The target is a DUF3846 domain-containing protein from Eubacteriales.

Target sequence, possibly a single domain: MSENEIRVLYVQPGKYPEERTIPNTLRALQELVGGDIECCRPWRDSVCVICNDSGKIDGLPPNRLYGHTDFLAGSFVVCGNGGEDFISLTDRQVFLYERLYHNPVVFLPTPHGLLPMKCTPEQYEQFQRDGNKLKIKPIDHGER

Starting minibinder sequence: MEELYELLEEFQEEMDEIEERLEEAYEEGADDEELEELLDEYENRFDKNWNEFMKLINQILKEA

Computed backbone of the complex, before any changes:
Amino acid sequence: MSENEIRVLYVQPGKYPEERTIPNTLRALQELVGGDIECCRPWRDSVCVICNDSGKIDGLPPNRLYGHTDFLAGSFVVCGNGGEDFISLTDRQVFLYERLYHNPVVFLPTPHGLLPMKCTPEQYEQFQRDGNKLKIKPIDHGER
Amino acid sequence: MEELYELLEEFQEEMDEIEERLEEAYEEGADDEELEELLDEYENRFDKNWNEFMKLINQILKEA
Repeated sequence: MSENEIRVLYVQPGKYPEERTIPNTLRALQELVGGDIECCRPWRDSVCVICNDSGKIDGLPPNRLYGHTDFLAGSFVVCGNGGEDFISLTDRQVFLYERLYHNPVVFLPTPHGLLPMKCTPEQYEQFQRDGNKLKIKPIDHGER
Repeated sequence: MEELYELLEEFQEEMDEIEERLEEAYEEGADDEELEELLDEYENRFDKNWNEFMKLINQILKEA
């Protein structure tokens, strides 16, 4: 029996993941990702990573890594995979995937492609403002 | 430019290694304390690499 609402992680470019409870409907998922959805399964665990199916073509910003050399474009949702239905993440899944996706990623263009570099939201925003000039201050003293 | 590429490649490899260790520990049923230790190692390494990256970038801009 499908759930009316599901507990998910919502992951936006430049931000830490957010735990949310959303309606278990196509419309709710489409609103979060900003378009038609695509379901990816990058992990061996029983979760779905739901993203915008045209996000790269539409120029949505790179968000997090997908595998070792690719990226998820735009905001995405992590939920449980119930087979025929999406289901809530368990507490253990929320803990794991929040940590795996915790840090925002800056993708640096190079002659060999985009290189990912994990950062804080503050560093992400600084890079977006100053990236073309590369005047981003170093992280001092490991403050958290 | 080649130094920047090498730094970022080494950073990516190190972070991938730590993430793999985290996923393996999770699959083996590691408790939250074990996972937290790996996450602390990840955070410390990530901060160190960001500082090294920023130093290199600032040197490159200074030469321009």

All structures and effects described here come from comparing computed models, not from measurement.

Trial 1 makes the binder changes L8I and L39F. On the first helix, L8 touches target L108, L115 and M117; on the second, L39 touches target F95 and R99. Predicted binding is greatly improved, and this design becomes the current lead. I8 keeps target L115 and M117, while F39 lies against target R99 and H102. A flat ring may suit those side chains, though either change could be responsible.

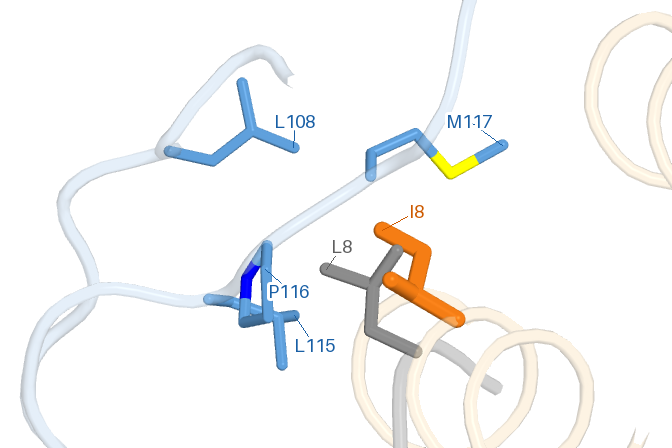
L8I, with the old side chain in gray, the new in orange, and target L108, L115, P116 and M117 in blue. Each close-up shows one of several predicted models, with close polar atoms joined by dashes; a bond that most other predictions lack is treated as absent in the text.

Trial 2 combines E23R, Y26R and F53A. E23 touches target W43, Y26 hydrogen-bonds to target D45 and rests on R92 and L96, and F53 meets target M117. The design ranks far worse. No reliable binding pose emerges, perhaps because two aromatic rings are gone and positive charge is added near target arginines.

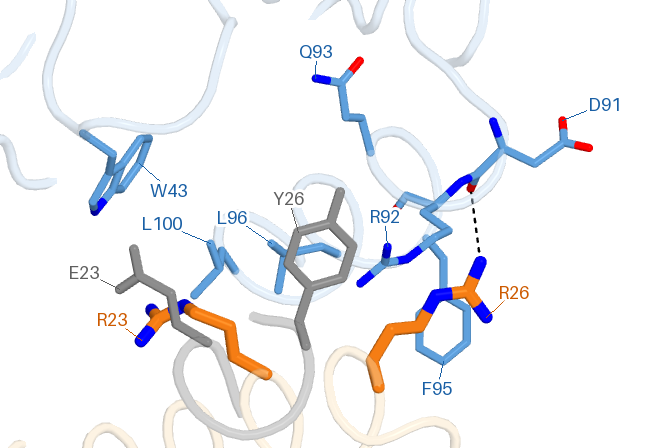
Y26R and E23R, with target W43, R92, F95 and L96.

Trial 3 tries G29Y, Y42Q and L61G. G29, in the loop, grazes target R92, Y42 hydrogen-bonds to target N103, and L61 brushes target L134. The predicted effect is strongly negative. The binder cannot be placed with confidence, so contacts offer no explanation. Removing a loop glycine and putting one in a helix could both destabilize the fold.

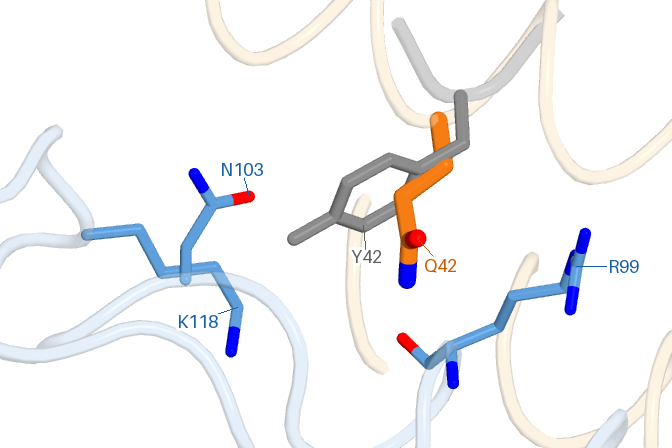
Y42Q laid onto the earlier pose, with target R99, N103 and K118.

Trial 4 makes D32E and E43D. D32 forms a salt bridge with target R92 and touches F95, while E43 skims target R144. Predicted binding is reduced. E32 keeps only target F95, D43 has no stable partner, and the binder shifts. With charge conserved, side-chain length or aspartate's poor fit to helices may matter.

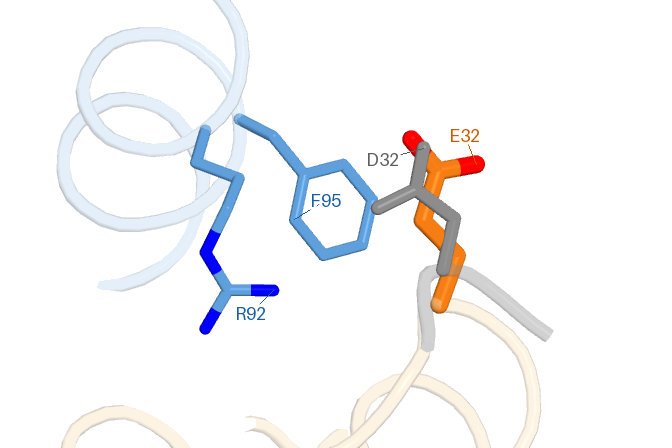
D32E, with target R92 and F95.

Trial 5 pairs F39L with D47E. F39 contacts target R99 and H102, and D47 contacts target I139 and H141. The modelled interface deteriorates sharply. In a shifted pose, L39 meets target F95, L96, R99 and L100, E47 has no lasting contact, and the first helix loses packing along target L115 to M117. Together with trial 1, this suggests a preference for phenylalanine at 39.

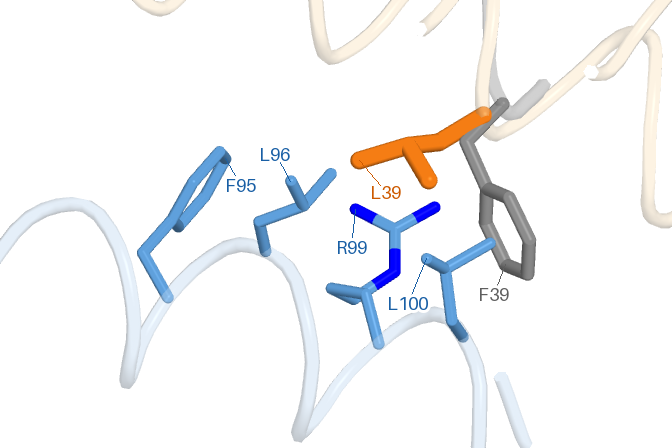
F39L, with the old binder laid onto the new pose beside target F95, L96, R99 and L100.

Trial 6 introduces E34K and I57Y. E34 has no regular partner on the target, and I57 rests against target L134. The design ranks better and becomes the current lead. Y57 retains target L134, which binder M1 and L4 now also touch, while K34 stays free. The larger ring plausibly helps enclose this leucine, but its effect is not isolated.

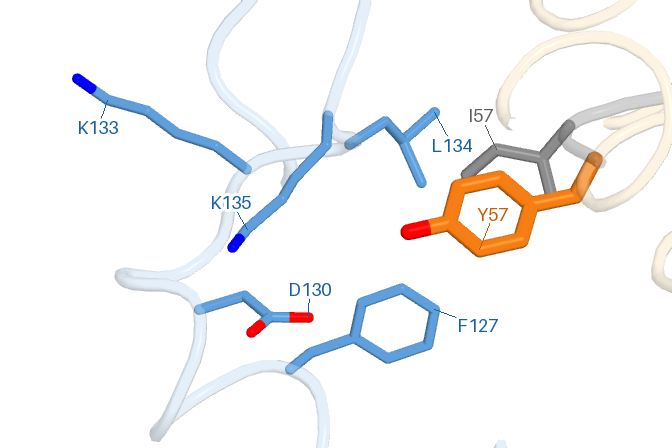
I57Y, with target F127, K133 and L134.

Trial 7 makes Y26E and E63R. Y26 sits against target D45, R92 and L96, whereas E63 makes no consistent contact. Predicted binding is greatly reduced. The pose is again uncertain. Glutamate at 26 would lose the ring's packing and probably repel target D45.

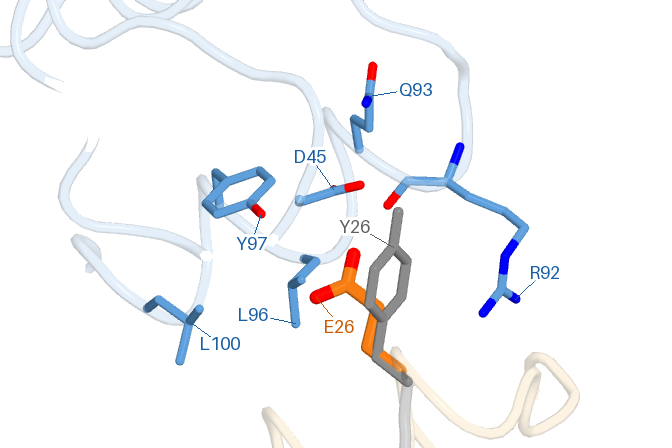
Y26E laid onto the earlier pose, with target D45, R92 and L96.

Trial 8 alters both ends of the binder with M1L and L61V. M1 touches target L134 and I136, and L61 just reaches target K135. The predicted effect is negative. L1 keeps the same partners, V61 remains peripheral, and binder Y5 loses target P111. These small differences leave the cause unclear.

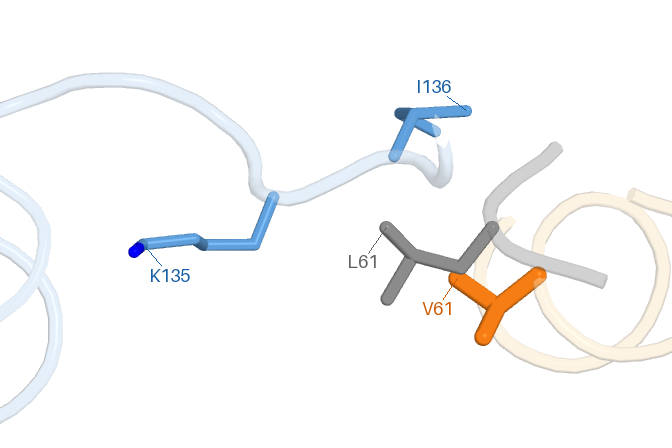
L61V, with target K135 and I136.

Trial 9 combines F11I, E43Y and L61I. The old residues make only glancing contacts: F11 with target M117 and K118, E43 with target H102, and L61 with target K135. The modelled interface deteriorates. Y43 gains packing and a hydrogen bond with target H102, but the binder moves and its M1 and L4 leave target L134. Those losses may outweigh the local gain.

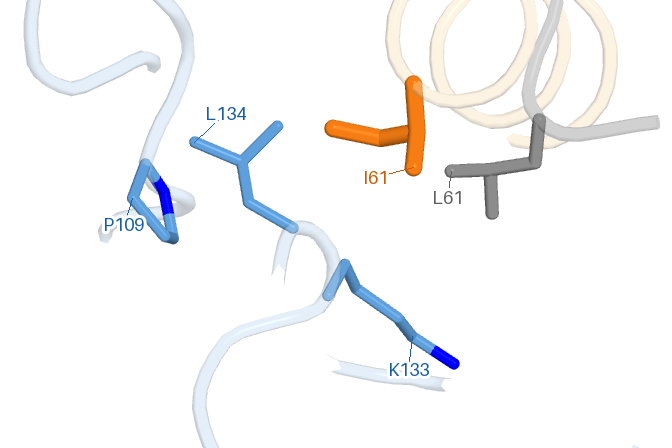
L61I, with the old binder laid onto the new pose beside target P109, K133 and L134.

Trial 10 tries Y5P and F39A. Y5 covers target T110, P111 and L115, and F39 lies against target R99 and H102. This variant ranks far worse. P5 retains only target L115, and A39 only target R99. Both changes remove aromatic surface, and proline probably also disturbs the first helix.

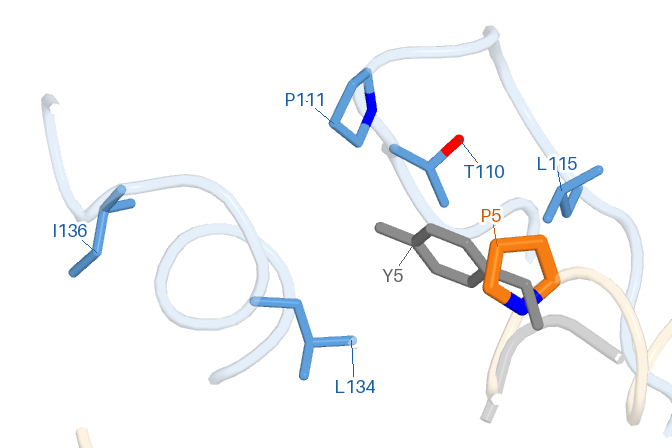
Y5P, with target T110, P111 and L115.

Trial 11 makes L4F and I8V. L4 contacts target L134, and I8 contacts target L115 and M117. Predicted binding is much reduced. V8 keeps its partners, but F4 meets target L108 instead, and binder M1 also loses target L134. Uncovering that leucine, or a looser fit by the smaller valine, could explain the result.

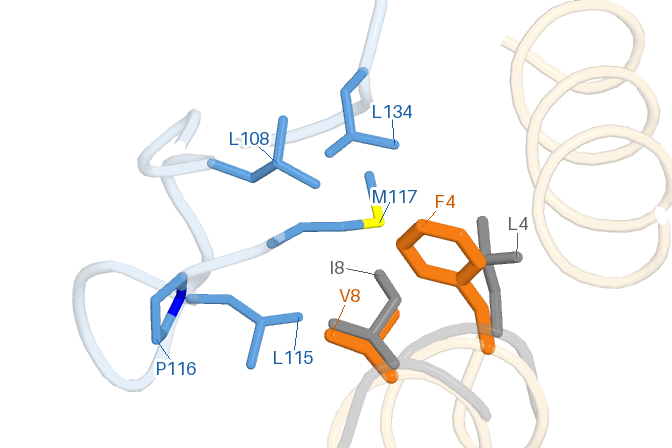
I8V and L4F, with target L108, L115, M117 and L134.

Trial 12 pairs D31S with Y57L. D31 grazes target R92, and Y57 rests on target L134. The design ranks worse. S31 has no persistent contact, and L57 hardly reaches target L134. As in trial 6, tyrosine appears to fill this site better than a smaller aliphatic residue.

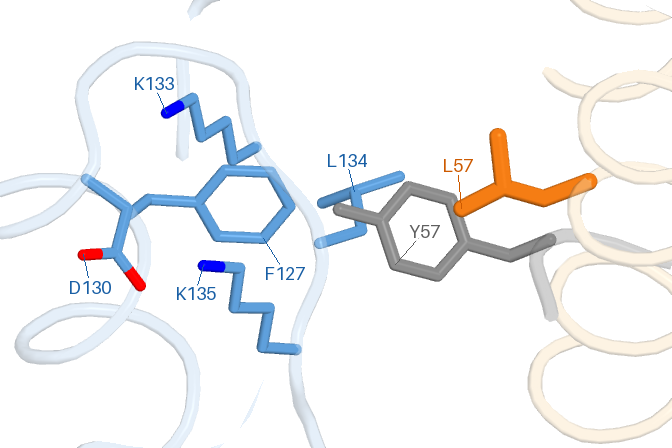
Y57L, with target F127, K133 and L134.

Trial 13 introduces E27Y and A64Q. E27 brushes target R44, while terminal A64 has no stable partner. The modelled interface improves, and both changes enter the current lead. Y27 lies against target R44 and D45 and hydrogen-bonds to their backbone, and binder E24 gains a salt bridge with target R44. Since Q64 remains free, the tyrosine is the likelier contributor.

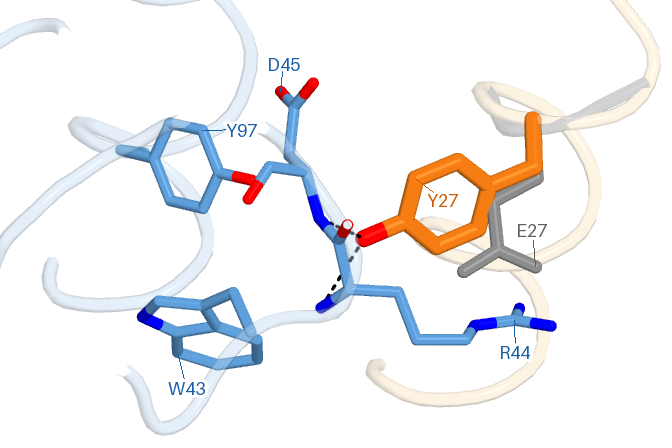
E27Y, with target W43, R44, D45 and Y97.

Trial 14 makes Q12Y and D31W. Q12 touches target P116 and M117 and hydrogen-bonds to the backbone of target K118, while D31 skims target R92. The predicted effect is strongly negative. Y12 trades those contacts for target L65, and W31 reaches target F95. Tyrosine may be too bulky to take glutamine's place along the target strand.

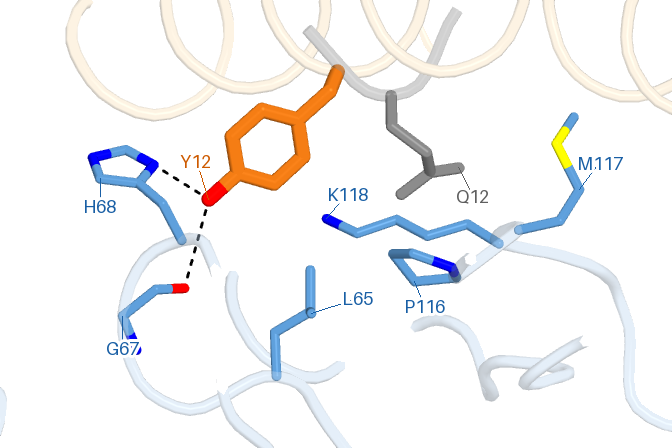
Q12Y, with target L65, H68, P116, M117 and K118.

Trial 15 tries E24R and Y26W. E24 pairs with target R44, and Y26 hydrogen-bonds to target D45 and, through its backbone, to target R92. The modelled interface deteriorates markedly. R24 loses the salt bridge, and W26 touches target D45, R92, Q93 and L96 without either hydrogen bond. Extra bulk apparently cannot replace these polar interactions.

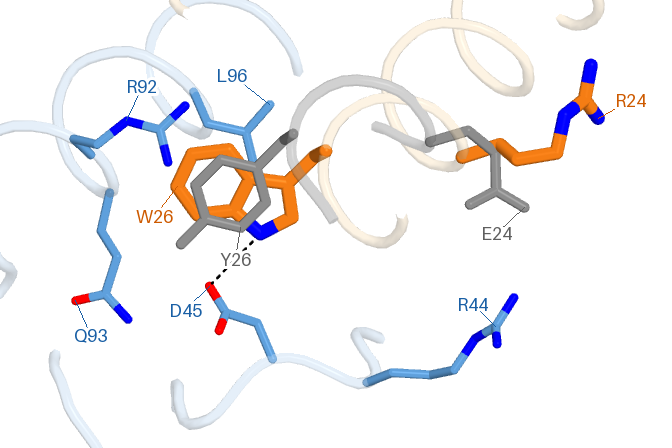
Y26W and E24R, with target R44, D45, R92, Q93 and L96.

Trial 16 combines E36F and E43H. E36 touches target F95 and forms a salt bridge with target R99, while E43 has no regular partner. Predicted binding is greatly reduced. F36 keeps only target F95, and H43 stays free. The lost salt bridge is a likely cause, although packing is also lost elsewhere.

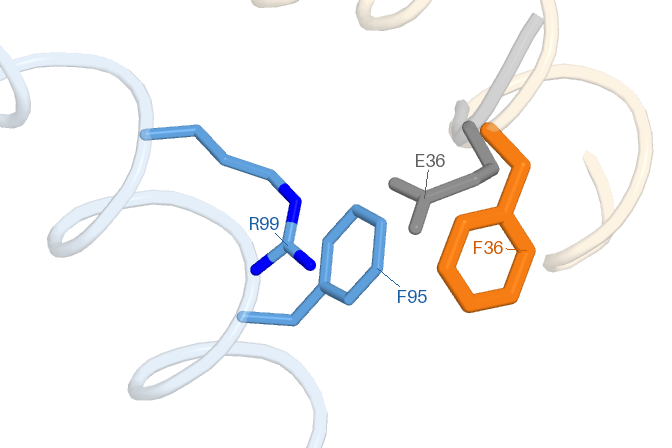
E36F, with target F95 and R99.

Trial 17 makes D32R, F46Q and L61V. D32 pairs with target R92 and touches F95, F46 covers target N103 and K118 to T120, and L61 grazes target I136 and K137. The predicted effect is positive, making this the current lead. R32 keeps target F95 without the salt bridge, Q46 touches target K118 and C119 and hydrogen-bonds to the K118 backbone, and V61 meets target K133. Glutamine's amide may suit the exposed backbone, but the credit cannot be divided, and L61V also appeared in the poorer design of trial 8.

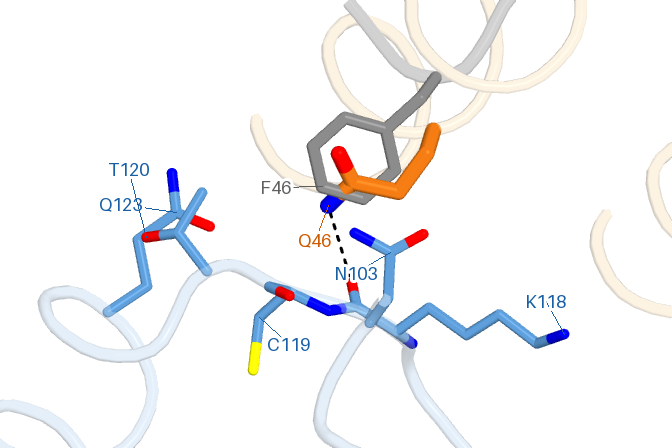
F46Q, with target N103, K118, C119, T120 and Q123.

The design from trial 17 is the best overall and ranks far better than the start, with a confidently predicted interface. It carries L8I, E27Y, D32R, E34K, L39F, F46Q, I57Y, L61V and A64Q.

Final sequence: MEELYELIEEFQEEMDEIEERLEEAYYEGADREKLEELFDEYENRQDKNWNEFMKLYNQIVKEQ

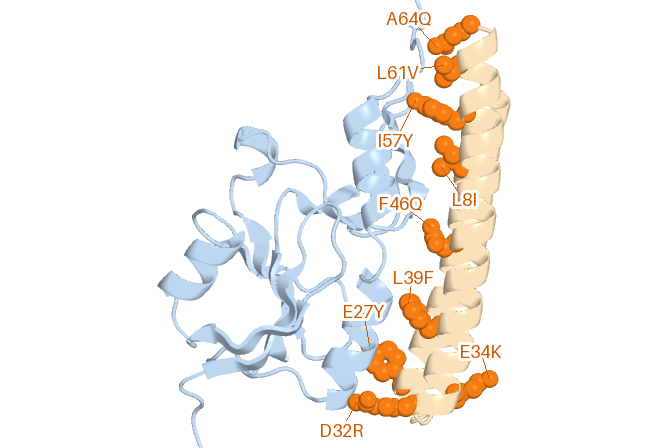
The final complex, with the target in pale blue, the binder in pale orange and the changed side chains as orange spheres.

For this target, the predictions favor a binder that combines hydrophobic packing with well-placed polar groups, although no change was tested alone. Along target T110 to K118, they favor an aromatic ring at binder position 5, isoleucine at 8, and glutamines at 12 and 46 that can hydrogen-bond to target backbone. Binder W50, F53 and Y57 together cover target M117, F127 and L134. Around target R44, D45 and R92, the preference is for an acid at 24 and tyrosines at 26 and 27, which supply both packing and hydrogen bonds. Target R99 appears best served by glutamate at 36 and phenylalanine at 39. The predictions argue against charge or tryptophan at 26, added bulk at 4 or 12, smaller side chains at 39 or 57, and proline or glycine within the helices.